The starting design was an 87-residue helical minibinder directed against a GNAT family N-acetyltransferase from Mammaliicoccus. It could not be placed on the target with confidence, so it began without a defined interface. All structures and binding effects described here were computed, not measured.

Target sequence: MIEFKQIRDESTLYEISQMAAAYFKREDQSTKVAESLEFEAIKRSLAYEESVVFGALDNQKCIGFIWAKFDNKDNEVKVYNLFVSESYRNNKIAAKLKKKLETWAIDKGASSIVSTVHAQNKSMLHINESMGYETEKYIMRKHLF

Starting binder sequence: GKLSKDAQELLPLLTSRAIDFVKENNGDEVDFDELDKVEQKALELQEKNKGDLDKFLDEIKKDISDVKNKDELIKMFDSIADTVRRV

A model of the two together, with the target as the first chain:
Amino acid sequence: MIEFKQIRDESTLYEISQMAAAYFKREDQSTKVAESLEFEAIKRSLAYEESVVFGALDNQKCIGFIWAKFDNKDNEVKVYNLFVSESYRNNKIAAKLKKKLETWAIDKGASSIVSTVHAQNKSMLHINESMGYETEKYIMRKHLF
Amino acid sequence: GKLSKDAQELLPLLTSRAIDFVKENNGDEVDFDELDKVEQKALELQEKNKGDLDKFLDEIKKDISDVKNKDELIKMFDSIADTVRRV
Repeated sequence: MIEFKQIRDESTLYEISQMAAAYFKREDQSTKVAESLEFEAIKRSLAYEESVVFGALDNQKCIGFIWAKFDNKDNEVKVYNLFVSESYRNNKIAAKLKKKLETWAIDKGASSIVSTVHAQNKSMLHINESMGYETEKYIMRKHLF
Repeated sequence: GKLSKDAQELLPLLTSRAIDFVKENNGDEVDFDELDKVEQKALELQEKNKGDLDKFLDEIKKDISDVKNKDELIKMFDSIADTVRRV
């Protein structure tokens, strides 16, 4: 049974940081440095800005998360990270995490939620479209070497 | 003791991120140019005292002793040091 809840405890936040580091790390960066950077960023965010982390837990083990902040200036929620462990990947886990975030965003009075999706992540694009997201812009790169 | 290789790599990264966070969350209450100077001095002292966290902390705390937000910056550097020591 997968439980979806807001995460506030350091143990689960560190687990989330390890997942984020393993997935998003730079190839030239040590694992410990990457994990520490993610952990500090999440803890600072939760302590000093209006932000939230929702986790998906399978028997108390975190297998996915969404981390976002409310930007009062723009009246919008900005997603920092969304990740679901590879062995648990289906539209239901990511969609349920995004639904928890929607409820939180509505309670904050946000007018929109903003999320960045890699162009090659077709499954996440489909999830976002089915949940009412619209594409706003493209980031395009030309390699000179 | 000296910091591990990972801790030495982490220290300047956490310093820059912490300064950026202070700028973003304190807005008009802090002097951005002053924070830029603090960041640059901290990075210089970290390189000068590579691996010697206590010496870096002693020197940066003296260097910022007359900075407007001294107490907040000291708390920030102490927090970074606690994180780095665990690595």

Each design was built from, and compared with, the reference: the best design up to that point, initially the starting sequence. Substitutions always refer to the binder.

## Design 1

According to the prediction, L14->I and R17->W, both in helix 1, made the binder worse at holding the target. They introduced a β-branched side chain and replaced a flexible cation with a bulky aromatic ring. Neither this design nor the reference had a reliable pose, so contacts could not explain the decline.

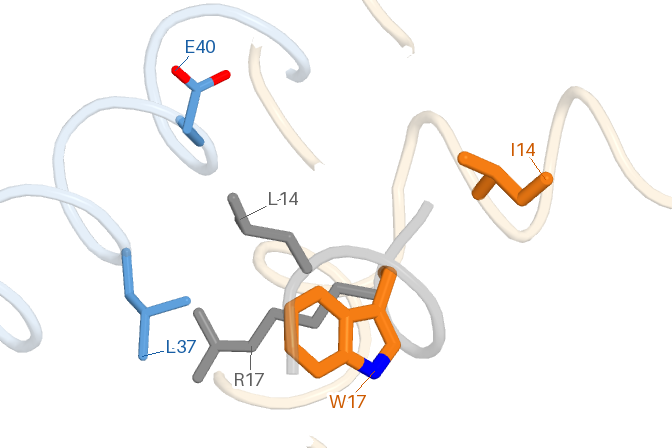
L14->I and R17->W are shown with target L37 and E40, with old side chains gray, new ones orange and target residues blue, as in all close-ups. These views use one predicted model apiece and draw its polar contacts as dashes; the discussion ignores those that don't recur across predictions.

## Design 2

For predicted binding, E9->Q with L10->V was about neutral. Removing a charge and shortening a hydrophobic side chain in helix 1 left the placement as uncertain as before, and neither substitution was kept.

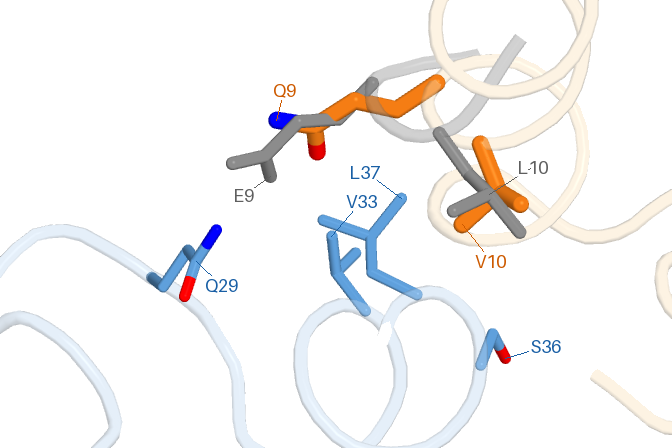
E9->Q and L10->V are shown with target Q29, V33, S36 and L37.

## Design 3

The effect of D6->T, R17->Y and F21->E was a reduction in modelled target engagement. Helix 1 exchanged two charged residues for neutral ones and a phenyl ring for a carboxylate. With the pose still unresolved, no particular contact could be blamed.

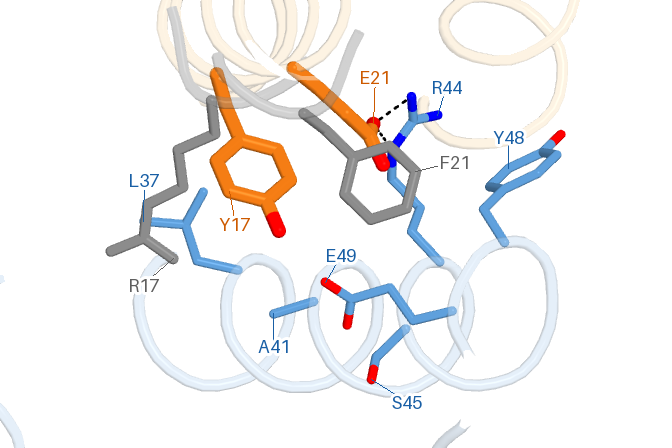
R17->Y and F21->E are shown with target L37, R44, S45, Y48 and E49.

## Design 4

When D6->N and E9->L were made, predicted recognition of the target deteriorated. Both removed negative charge early in helix 1, but no dependable pose emerged to show why this mattered. The starting design remained the reference.

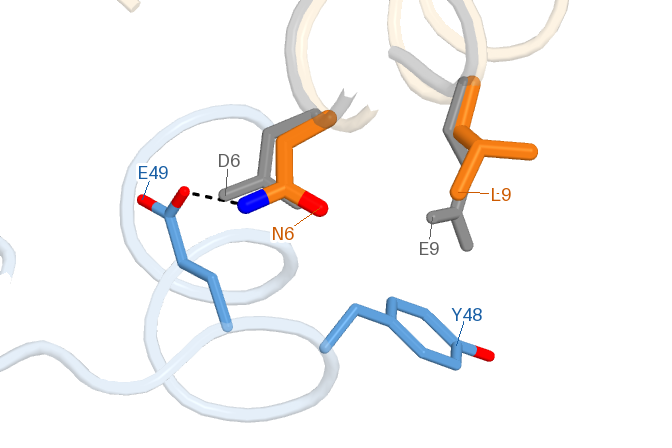
D6->N and E9->L are shown with target Y48 and E49, with the old binder laid onto the new pose.

## Design 5

S16->K in helix 1 and M76->Q in helix 4 were predicted to make the binder better at holding the target. A defined pose appeared, with these two helices facing the target. Binder Q76 formed a hydrogen bond to target R44, whereas K16 found no consistent partner.

The glutamine amide can accept a hydrogen bond from arginine far more readily than methionine can, and may have helped fix the orientation, although the substitutions were not tested separately. Both were carried into the new reference.

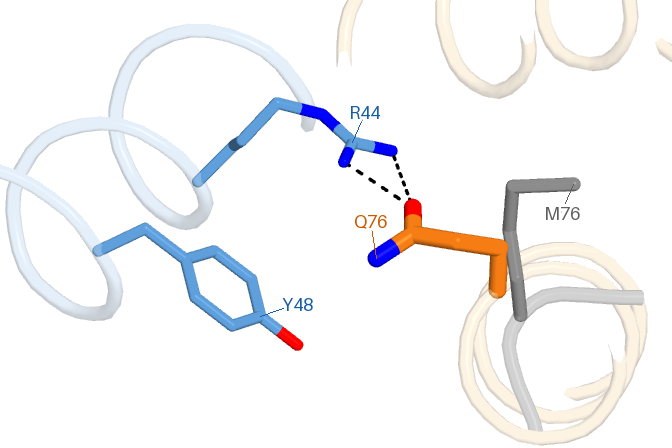
M76->Q is shown with target R44 and Y48.

## Design 6

The combination of Q76->W, T83->Q and V87->H was strongly detrimental to predicted binding. In the reference, Q76 bonded to target R44, T83 in helix 4 grazed target K43, and the terminal V87 rested against target K32. The new design could no longer be placed reliably. Loss of the amide at 76 was a plausible cause, though either other change could have contributed.

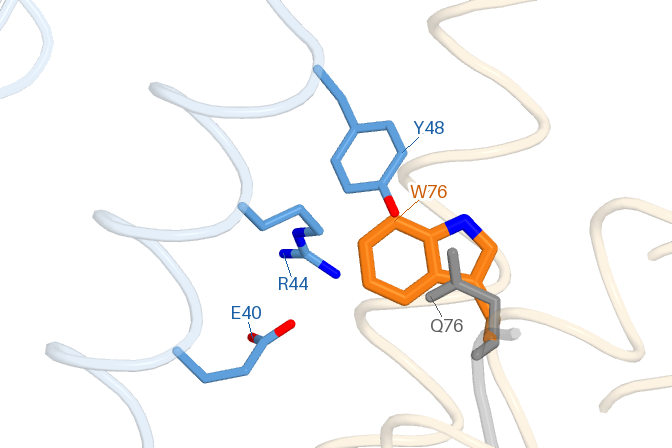
Q76->W is shown with target E40, R44 and Y48.

## Design 7

With L14->V, R86->H and V87->I, modelled engagement was comparable to that of the reference. Position 14 still lay against target E40 and position 87 against target K32, consistent with conservative aliphatic exchanges. R86, in helix 4, had sat near the like charge of target K43, whereas H86 made no lasting contact. Removing that apparent repulsion brought no net gain, and the reference was retained.

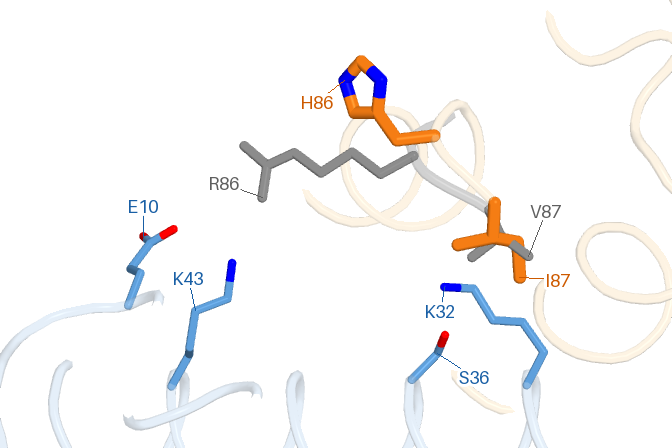
R86->H and V87->I are shown with target E10, K32, S36 and K43.

## Design 8

Once F21->V and E72->A were introduced, computed recognition declined. F21 had lain against target R44 and Y48, while E72 in helix 4 had only brushed Y48, and the pose became uncertain without them. Valine probably lacked the reach and flat surface with which a phenyl ring can cover arginine and tyrosine side chains.

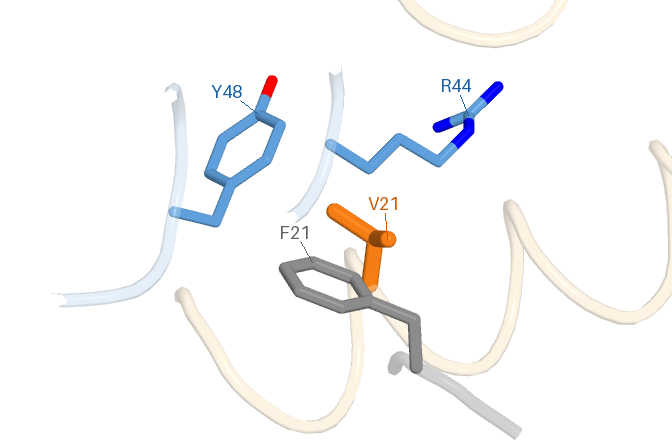
F21->V is shown with target R44 and Y48.

## Design 9

According to the prediction, E9->L, R17->K and Q76->N weakened the binder's hold. In the reference, E9 contacted target V33, and R17 lay along target L37, hydrogen-bonded to its backbone and formed a salt bridge with target E40. The variant had no trustworthy pose. Lysine kept the charge but not the branched hydrogen-bonding group of arginine, and asparagine may have been too short to reach target R44 as Q76 had.

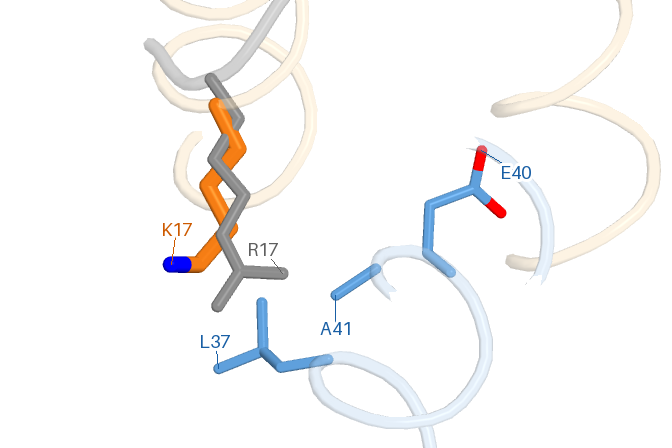
R17->K is shown with target L37, E40 and A41.

## Design 10

For predicted binding, E9->S with Q76->V was detrimental, and the placement was again unclear. Serine offered less side chain to lay against target V33, and valine could not reproduce the hydrogen bond to target R44. Either loss could have accounted for the result.

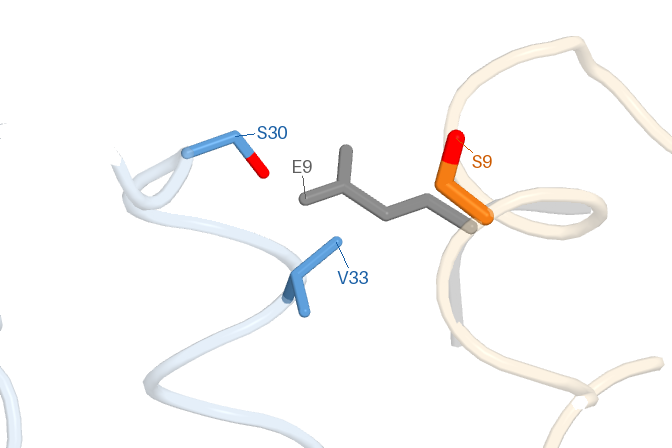
E9->S is shown with target S30 and V33, with the variant laid onto the earlier design's pose.

## Design 11

The effect of D6->I and Q76->D was a large fall in modelled engagement, with no well-defined pose. D6 had hydrogen-bonded to target S30 and touched target K32 and V33, and isoleucine could not supply that polar bond. Aspartate at 76 might have seemed a natural partner for target R44, but it is shorter than glutamine, and any benefit of its charge did not rescue this pair.

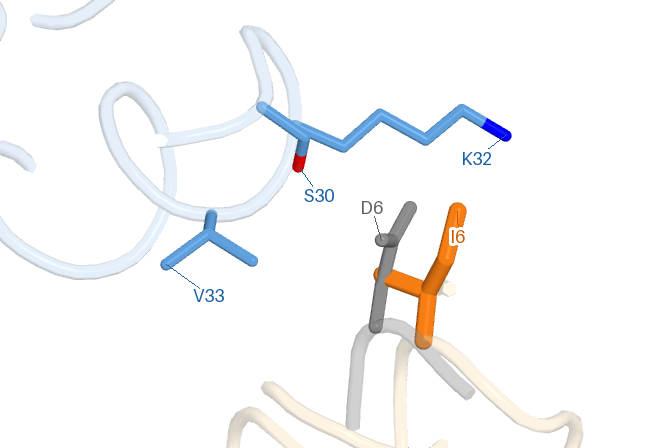
D6->I is shown with target S30, K32 and V33.

## Design 12

When L14->A, K62->A and E72->M were made, predicted recognition improved greatly. L14 had pressed against target E40, whereas A14 only skimmed target L37 and R44. M72 packed against target Y48, which the glutamate had scarcely reached. Position 62, in helix 3, had no stable target contact in either form.

Elsewhere, binder L10 gained contact with target V33, F21 with target E49, and K75 with target Y48, while R17 gave up its bonds to the L37 backbone and E40. Less bulk at 14 may have let the helices settle differently, and methionine plausibly suited the tyrosine ring better than a carboxylate. The contributions were not separated, and all three substitutions entered the reference.

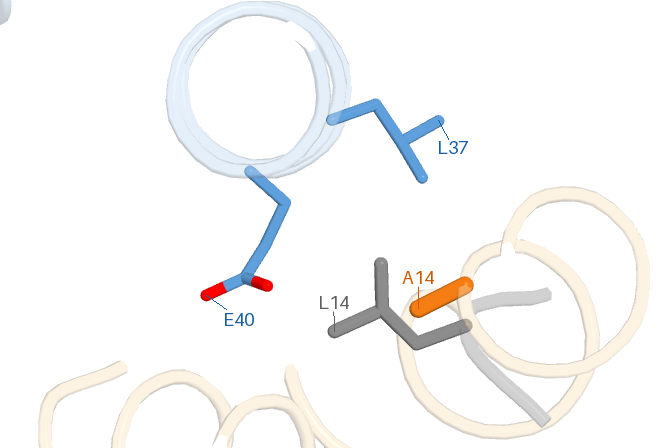
L14->A is shown with target L37 and E40.

## Design 13

L10->Y and F21->E were predicted to make the binder much worse at holding the target. Y10 touched target V33, S36 and L37, as leucine had. E21 formed a salt bridge with target R44 but lost the packing that F21 had made on R44, Y48 and E49.

Binder E9 gained a hydrogen bond to the target S30 backbone and R17 a salt bridge with target E38, but R17 left target L37, and M72 and K75 both left target Y48. The new polar contacts apparently did not compensate for the lost packing.

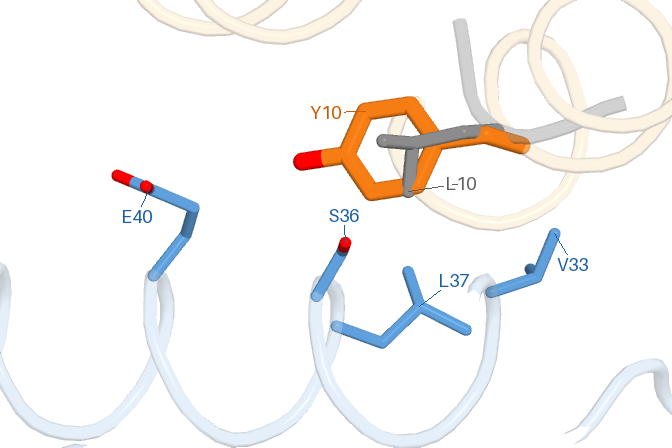
L10->Y is shown with target V33, S36, L37 and E40.

## Design 14

Together, E9->D, L10->E and A18->G were highly detrimental to computed binding, and the pose was no longer dependable. E9 and L10 had both contacted target V33, with L10 also covering S36 and L37, while A18 had lightly touched target R44. A carboxylate at 10 was probably a poor match for that largely hydrophobic patch, and glycine may also have destabilized helix 1.

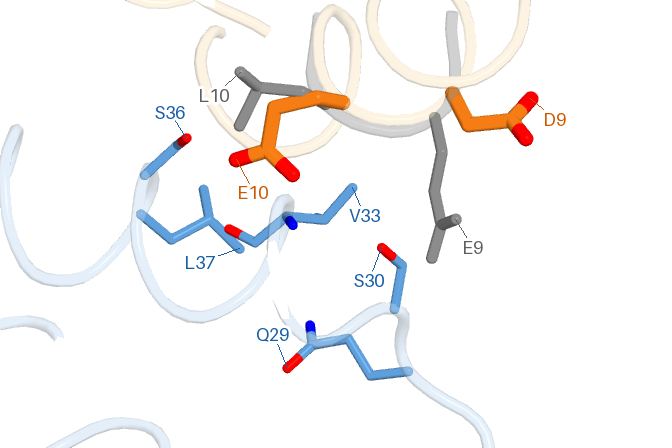
E9->D and L10->E are shown with target Q29, S30, V33, S36 and L37, with the variant laid onto the earlier design's pose.

## Design 15

With L13->Y and F21->T, modelled engagement dropped far below that of the reference, and no convincing placement remained. L13, in helix 1, had rested on target L37, where tyrosine may have been too large. Threonine, like valine and glutamate before it, removed the ring at 21 that had covered target R44 and Y48.

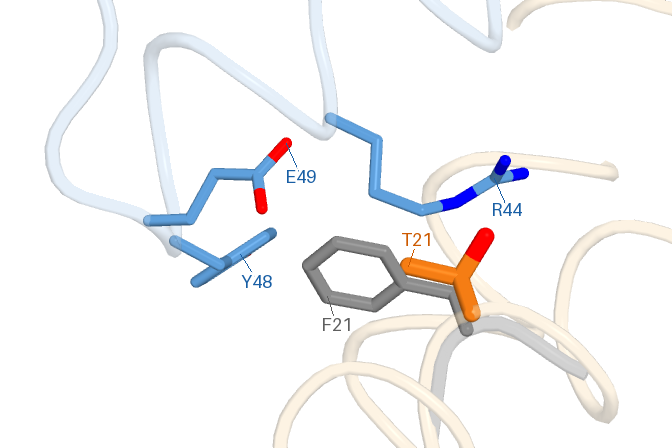
F21->T is shown with target R44, Y48 and E49, with the variant laid onto the earlier design's pose.

## Design 16

After A18->K and R86->A, predicted recognition deteriorated sharply and the pose became uncertain. Alanine removed the like-charge pairing of R86 with target K43, but lysine put a positive charge where A18 had just reached target R44. Repulsion at 18 was the likelier cause, since replacing R86 had been tolerated in Design 7.

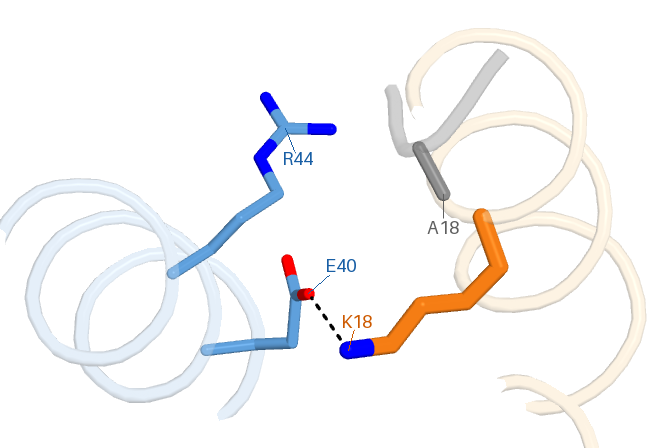
A18->K is shown with target E40 and R44.

## Design 17

According to the prediction, A18->L and K75->D strengthened the binder's hold. L18 packed against target R44, turning a marginal contact into a fuller one. In helix 4, D75 hydrogen-bonded to target Y48, against which the lysine had only leaned. Binder R17 also gained a salt bridge with target E38, F21 reached target S45, and Q76 packed on target Y48.

Leucine plausibly covered the aliphatic stem of the arginine without adding charge, while aspartate offered an acceptor for the tyrosine hydroxyl. The pair, whose effects were not separated, was carried into the reference.

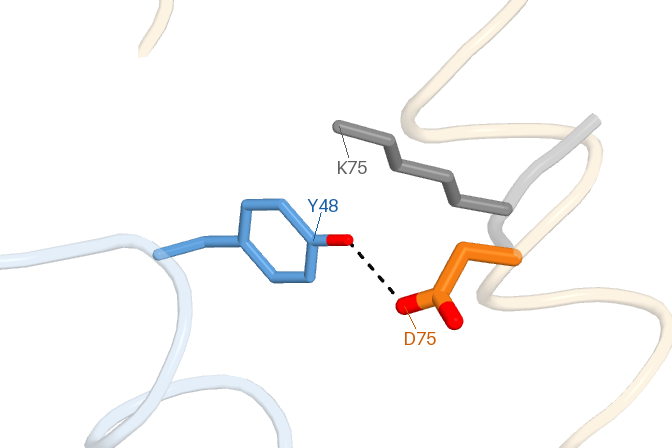
K75->D is shown with target Y48.

## Design 18

For predicted binding, D6->E, L18->V and Q76->K were severely detrimental, leaving no reliable pose. Lengthening D6 may have disturbed its hydrogen bond to target S30, and valine had less reach toward target R44 than leucine. Lysine replaced Q76, which had bonded to R44 and packed on both R44 and Y48, with a charge likely to repel the arginine.

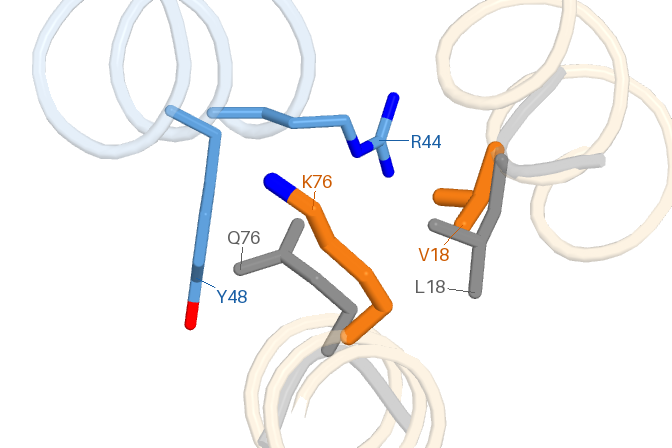
L18->V and Q76->K are shown with target R44 and Y48, with the variant laid onto the earlier design's pose.

## Final design and target preferences

Design 17 was the best overall, with a confidently modelled interface and far better predicted binding than the start. It carried L14->A, S16->K, A18->L, K62->A, E72->M, K75->D and M76->Q.

Final binder sequence: GKLSKDAQELLPLATKRLIDFVKENNGDEVDFDELDKVEQKALELQEKNKGDLDKFLDEIKADISDVKNKDMLIDQFDSIADTVRRV

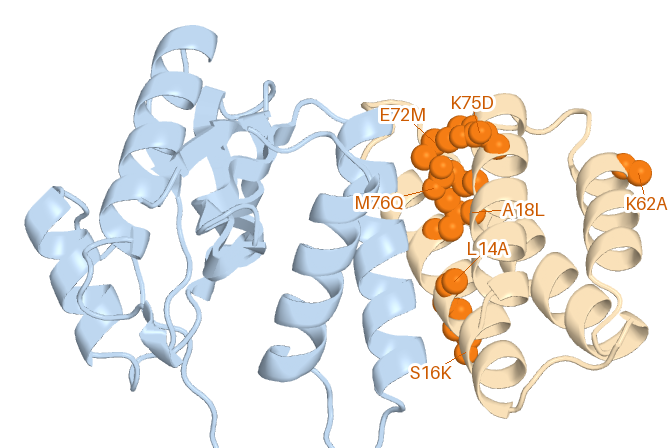
The whole final complex is shown with the target pale blue, the binder pale orange and side chains that differ from the start as orange spheres.

Because substitutions were always combined, preferences at single positions remained inferences. Above all, the predictions favored enclosing target R44 and Y48 with an aromatic ring at binder position 21, hydrophobic side chains at 18 and 72, and hydrogen-bond acceptors at 75 and 76, as supplied by F21, L18, M72, D75 and Q76.

Along helix 1, they favored leucines at 10 and 13 over the target V33 and L37 patch, with a small residue at 14. Around these, binder D6 bonded to target S30, E9 contacted target V33, and R17 lay on target L37 while pairing with E38. Toward the C terminus, the small hydroxyl side chains of binder S79 and T83 bonded to target E40, S79 also bonded to target K43, and V87 rested on target K32.

The predictions disfavored designs that placed lysine near target R44, put a charge or a large ring at 10, removed the ring at 21, or replaced the glutamine at 76. An added salt bridge did not appear to make up for lost packing around target L37 and Y48.